Side-chain changes in a minibinder designed against RsfS

The binder covered a surface of the Bacteroidales ribosomal silencing factor RsfS made up of a β-sheet face, the neighbouring helices and several loops. The starting design had 70 residues and met this surface mainly through its first and third helices. All structures were predicted, and effects on binding were estimated from those models rather than measured.

Target sequence: MTEEIKTLVNKVVETIQDKKGRGITVIDLSDIDGCITKAFVVCEGGSPSQVEAISDNIEEKMRVDLKEKPIKTAGLENCVWVAMDYVDIMVHIFVPETREHYDLEHLWSDAPSEVIPDVD

Starting binder sequence: GETFAEKILEAISELLEAGPESPDEFDDAIRDVIGDVDEDFSDDVPDAIADYVFSKIYKSLKKRFKKAQQ

Each round altered the parent, meaning the best design up to that point, and was compared with it. Changed residues always belong to the binder, and the residues they contact belong to the target.

1. The first round combined F4->M and K67->A. F4 had rested against the target's Y102 and shared a backbone hydrogen bond with H101, while K67 had formed a salt bridge with D33. Predicted affinity was lower, and the starting design was kept. The variant could not be placed reliably on the target, so no contacts were available to explain the result.

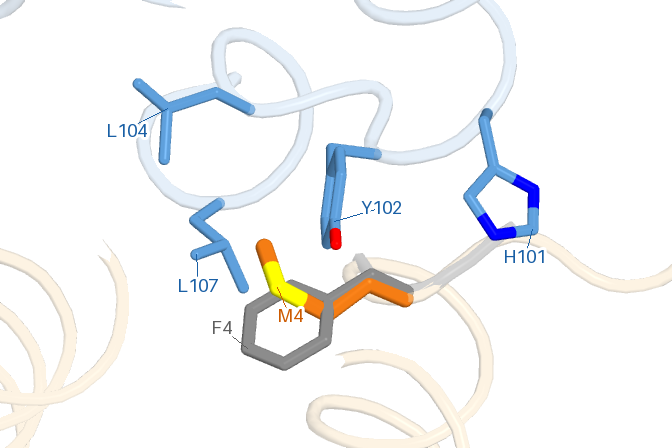
F4->M beside target H101, Y102, L104 and L107, with the old side chain gray, the new one orange and target residues blue. These views use one predicted model apiece and draw its polar contacts as dashes; a bond that most other predictions lack is treated as absent in the text.

2. A48->D replaced a third-helix alanine that only grazed the target's A74 and E77. Predicted affinity was much higher, and this design became the parent. D48 lay against A74 and hydrogen-bonded to the backbone of G75, while binder I57 gained contact with target L104. A short carboxylate is a good partner for an exposed backbone amide, and it probably anchored the helix at the edge of the sheet.

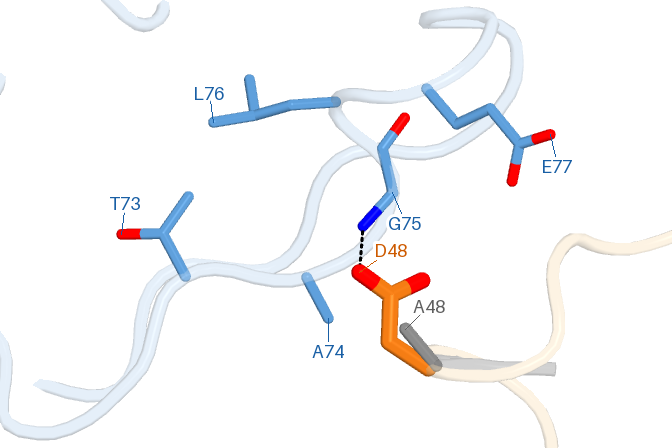
A48->D with target residues T73 to E77.

3. F4->M, E6->Q and I49->V were made together. F4 had touched the target's H101, Y102 and L104, E6 had sat near the like-charged D103, and I49 had covered A74, G75 and W81. The combination was expected to reduce affinity greatly and was discarded. M4 no longer reached L104, Q6 only brushed H106, and V49 kept the same partners. Binder D48 also lost its hold on A74 and G75, which may have contributed, though no single change could be blamed.

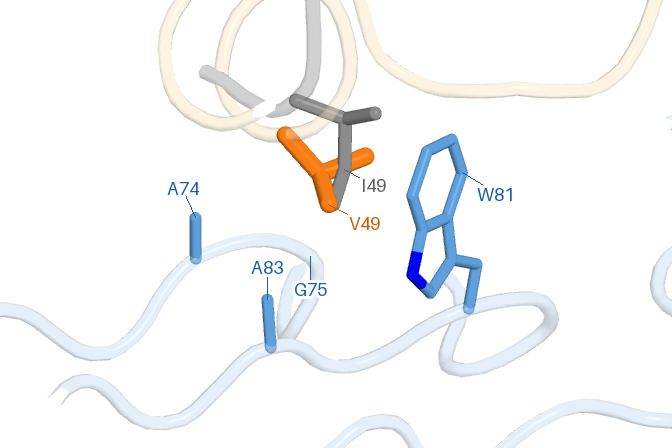
I49->V with target A74, G75, W81 and A83.

4. V45->I altered a loop residue lying against the target's W81 and Y102, and K67->Q altered the lysine paired with D33. The variant had lower predicted affinity and was set aside. I45 retained both aromatic partners, but Q67 kept only a faint contact with D33, and binder I57 traded target W108 for L107. Either the missing salt bridge or the altered packing could have been responsible.

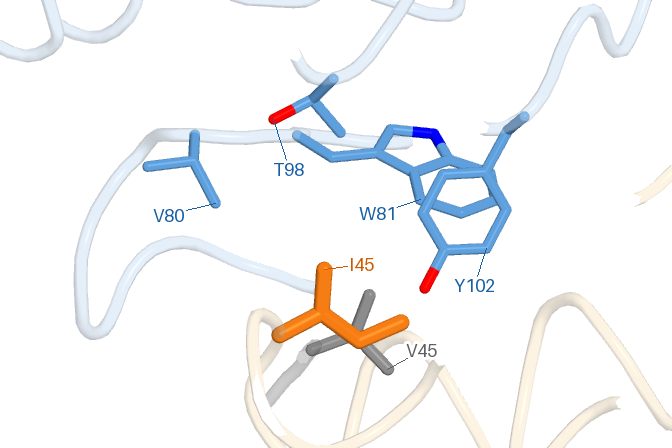
V45->I with target V80, W81, T98 and Y102.

5. This round introduced F41->H, I49->V and Y52->E. F41 had contacted the target's H101 and Y102, I49 had covered A74, G75 and W81, and Y52 had leaned on K72 and hydrogen-bonded to D85. Predicted affinity fell sharply, so the parent stood. H41 touched only H101, and V49 lost G75. E52 met K72 and M90 but placed a negative charge beside D85, a plausible penalty where a hydrogen-bond donor had been.

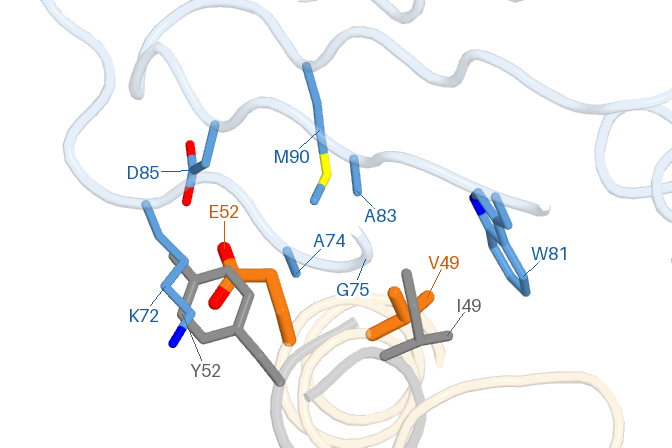
Y52->E and I49->V with target K72, A74, W81, D85 and M90.

6. L9->F was paired with F54->M. L9 had lain against the target's H106 and L107, and F54 against W81 and Y102. These changes were expected to reduce affinity substantially and were not kept. F9 reached only H106, M54 made no lasting contact, and binder F41 lost its interactions with target H101 and Y102. The flexible methionine may have been a poor substitute for a flat ring among aromatic neighbours, although its effect was not separated from that of F9.

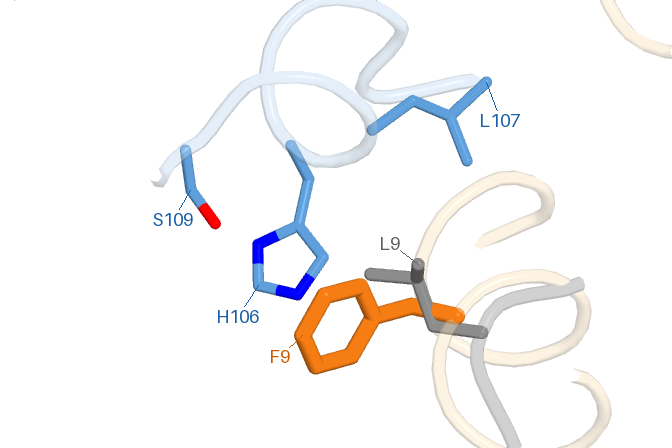
L9->F with target H106, L107 and S109.

7. I8->V, I49->V and K67->Q were combined. I8 had touched the target's L107, I49 had covered A74, G75 and W81, and K67 had paired with D33. A much lower predicted affinity left the parent in place. Both valines kept their partners, but the salt bridge disappeared and binder D48 again let go of A74 and G75. Shortening two hydrophobic side chains at once may have shifted how the binder sat.

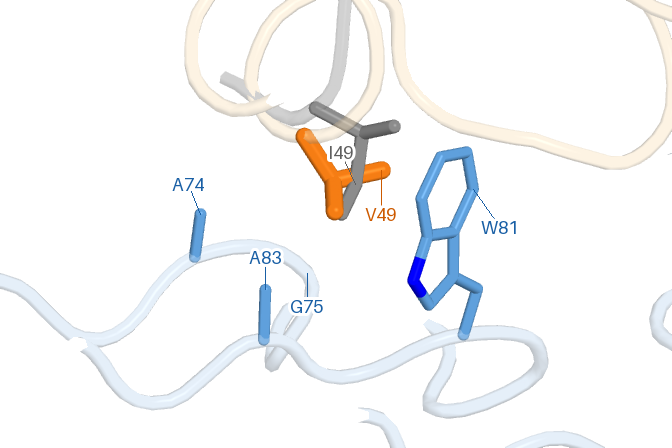
I49->V shown against target A74, G75, W81 and A83.

8. V45->I was tested alone, at the position adjoining the target's W81 and Y102. It was expected to reduce affinity and was dropped. I45 touched the same residues, but binder F54 lost target W81, and binder I57 exchanged L104 and W108 for L107. In this parent, the extra carbon apparently disturbed nearby packing, which could also account for round 4.

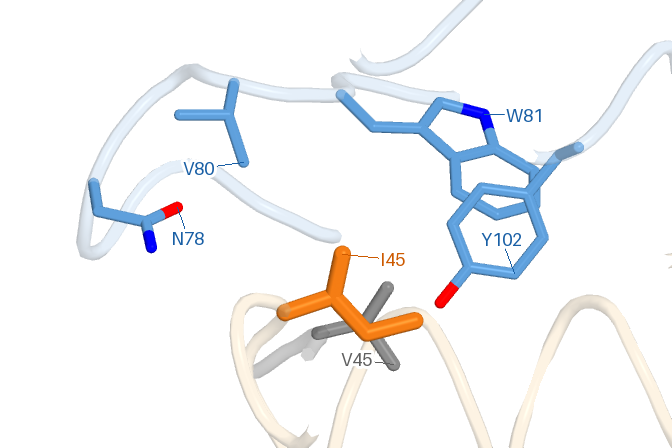
V45->I with target N78, V80, W81 and Y102.

9. The changes were S42->R, I49->V and R64->K. S42 had no persistent contact, and I49 had covered the target's A74, G75 and W81. R64 had hydrogen-bonded to the L107 backbone and formed a salt bridge with D110. Predicted affinity was higher, and all three changes passed into the new parent. R42 also lacked a lasting partner, V49 touched A74 and W81, and K64 kept only the salt bridge. A new hydrogen bond from binder D44 to target H101 may have helped, but the contacts did not clearly explain the gain. Valine at 49 was evidently acceptable in this combination.

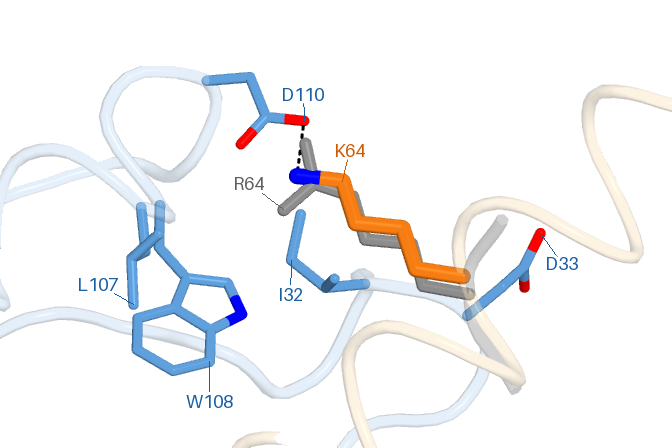
R64->K with target I32, L107, W108 and D110.

10. P46->S and S60->L were made together. P46 had rested on the target's N78, and S60 had hydrogen-bonded to the backbone of G34. The pair was expected to enhance affinity, and both changes were carried forward. S46 only skimmed the target, whereas L60 nestled among L29, C35, F40 and W108. Filling this hydrophobic pocket was the likeliest source of the gain, although L60 was not tested alone. Contacts also shifted elsewhere, with binder T3 gaining a hydrogen bond to target D103.

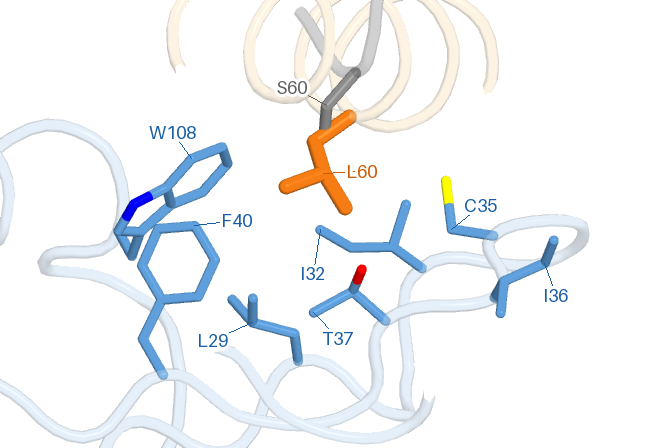
S60->L with target L29, I32, C35, F40 and W108.

11. E6->Q was combined with V45->I. E6 had remained close to the target's acidic D103, and V45 had by then settled against V80 and W81. Predicted affinity was essentially unchanged, and the parent was retained. Q6 removed the like-charge pairing but made little contact, while I45 added Y102 and binder V49 lost target A83. Either both changes were nearly neutral in this parent or their effects cancelled.

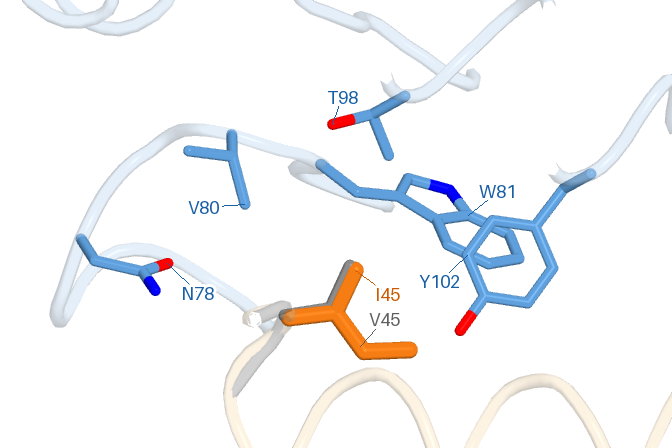
V45->I with target N78, V80, W81, T98 and Y102.

12. D51->E changed a residue with no regular target partner, and K67->Q changed the lysine bridging to D33. The variant matched the parent in predicted affinity and was not adopted. E51 likewise stayed clear of the target. Q67 hydrogen-bonded to the backbone of D31 and D33, which may have made up for the lost charge pair.

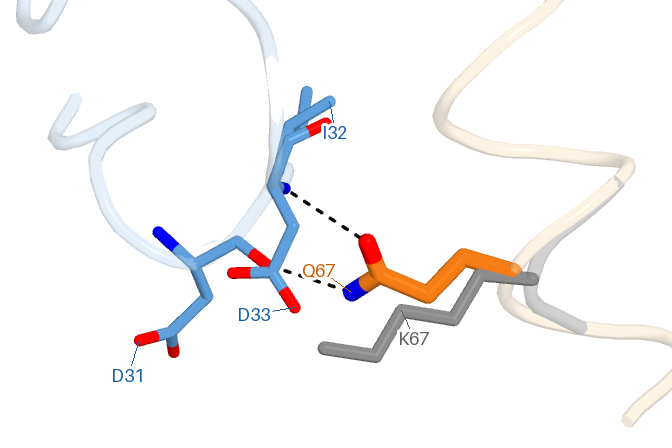
K67->Q with target D31, I32 and D33.

13. This round brought together F4->K, K59->H and K64->R. F4 had engaged the target's H101, Y102 and L104, K59 had grazed C35, and K64 had touched I32 and W108 while pairing with D110. Predicted affinity was far lower, and the changes were rejected. K4 kept only a trace of contact with H101, H59 had no stable partner, and binder T3, F41 and D43 all lost interactions. R64 held W108 and D110 and regained its bond to L107, so the likelier cause was a charged side chain replacing the ring in the hydrophobic site at position 4.

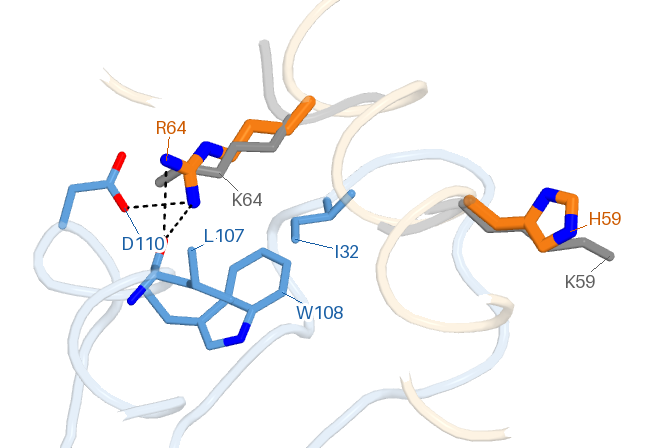
K64->R and K59->H, with target I32, L107, W108 and D110.

14. F41->Y added a hydroxyl to a residue that lay against the target's H101 and shared a backbone hydrogen bond with it. No appreciable effect on affinity was predicted, and the parent stayed. Y41 kept the hydrogen bond but lost the packing contact. Its hydroxyl found no target partner, and the ring's contact with H101 seemed to matter little.

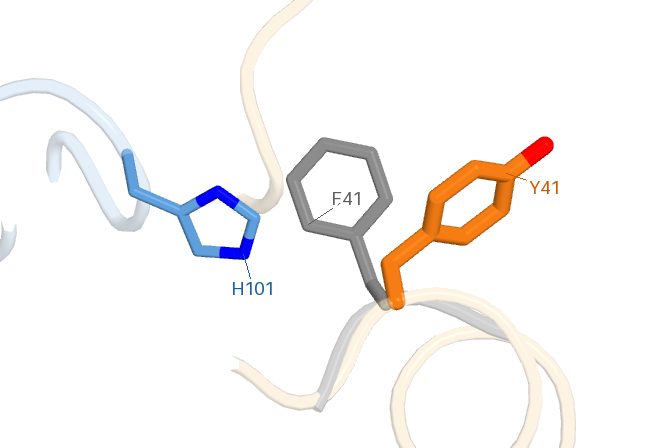
F41->Y with target H101.

15. D27->E, at a second-helix position without lasting target contacts, accompanied K67->Q at the salt bridge to D33. Predicted affinity stayed about level, so neither was kept. Neither E27 nor Q67 engaged the target consistently, suggesting that the bridge was dispensable in this parent even without replacement hydrogen bonds.

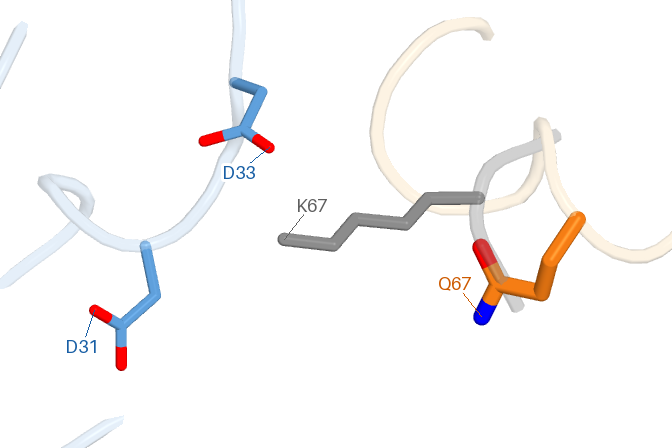
K67->Q with target D31 and D33.

16. K67->Q was made on its own, again at the lysine paired with the target's D33. Predicted affinity was comparable to that of the parent, which was retained. Q67 lay against D33 and hydrogen-bonded to the backbone of D31 and D33. Together with rounds 12 and 15, this suggested that the edge of the interface accepted either lysine or glutamine.

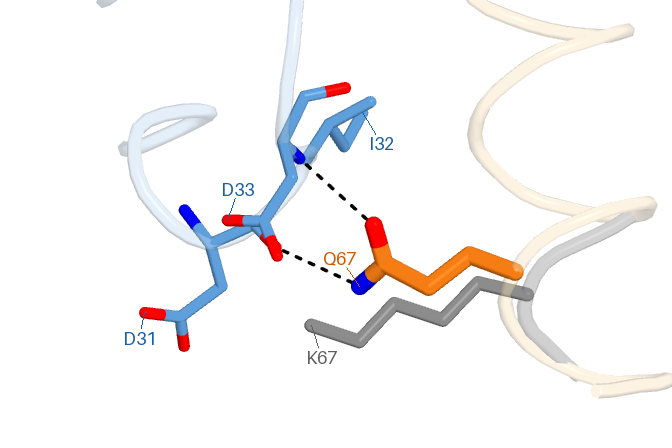
K67->Q beside target D31, I32 and D33.

17. V49->Y, Y52->R and K67->M were combined. V49 had fitted against the target's A74, G75, W81 and A83, Y52 had touched K72 and hydrogen-bonded to D85, and K67 had paired with D33. The set was expected to reduce affinity markedly and was discarded. Y49 lost A83, M67 moved against I32, and R52 contacted only K72, making no salt bridge to D85. Excess bulk at 49 or the loss of tyrosine at 52 could have been responsible. Binder F41 and D43 also lost backbone hydrogen bonds to target H101 and Y102.

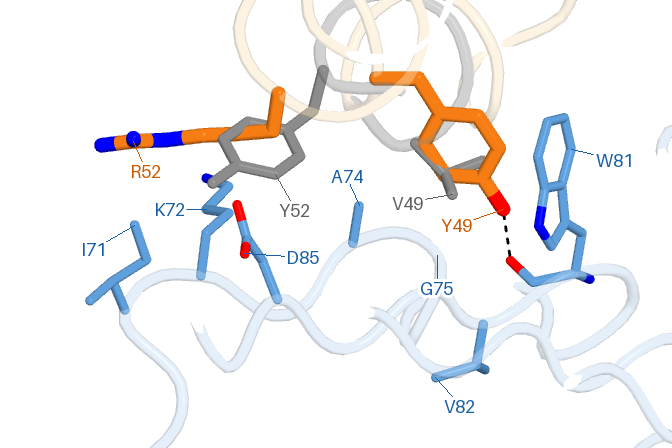
V49->Y and Y52->R with target K72, A74, G75, W81 and D85.

The best design overall came from round 10 and carried S42->R, P46->S, A48->D, I49->V, S60->L and R64->K. Its interface was modelled with confidence, and its predicted affinity was much higher than that of the starting design.

Final binder sequence: GETFAEKILEAISELLEAGPESPDEFDDAIRDVIGDVDEDFRDDVSDDVADYVFSKIYKLLKKKFKKAQQ

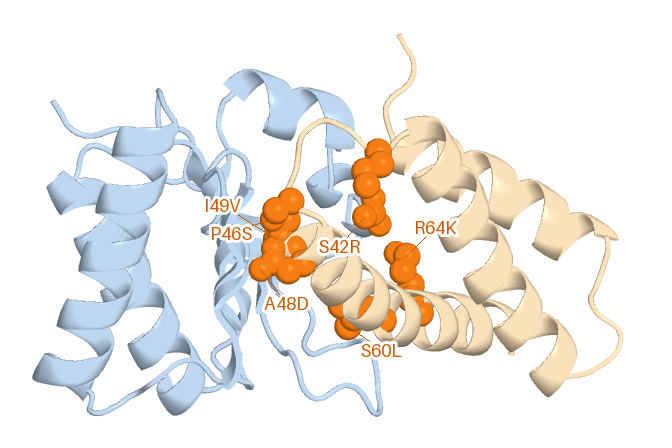
The whole final complex, with the target pale blue, the binder pale orange and side chains that differ from the start as orange spheres.

The predictions favored a hydrophobic interface bordered by well-placed polar groups. The clearest gain came from aspartate at binder position 48, bonded to the target's G75 backbone. Leucine at binder position 60 appeared well suited to the pocket formed by target L29, C35, F40 and W108. The preferred designs also kept binder F4 against target Y102 and L104, F54 against W81 and Y102, and the aliphatic I8, L9 and I57 around L107. Binder Y52 supplied both a ring for target K72 and a hydrogen bond to D85, while lysines at binder positions 56 and 64 paired with D85 and D110.

Compact branched side chains were favored at binder positions 45 and 49, next to target W81, and isoleucine at 45 never improved on valine. In the final design, position 41 tolerated tyrosine and position 67 tolerated glutamine. The predictions argued against methionine or lysine at 4, a charged residue at 52, tyrosine at 49, and the pairing of phenylalanine at 9 with methionine at 54, although each was seen only alongside other changes.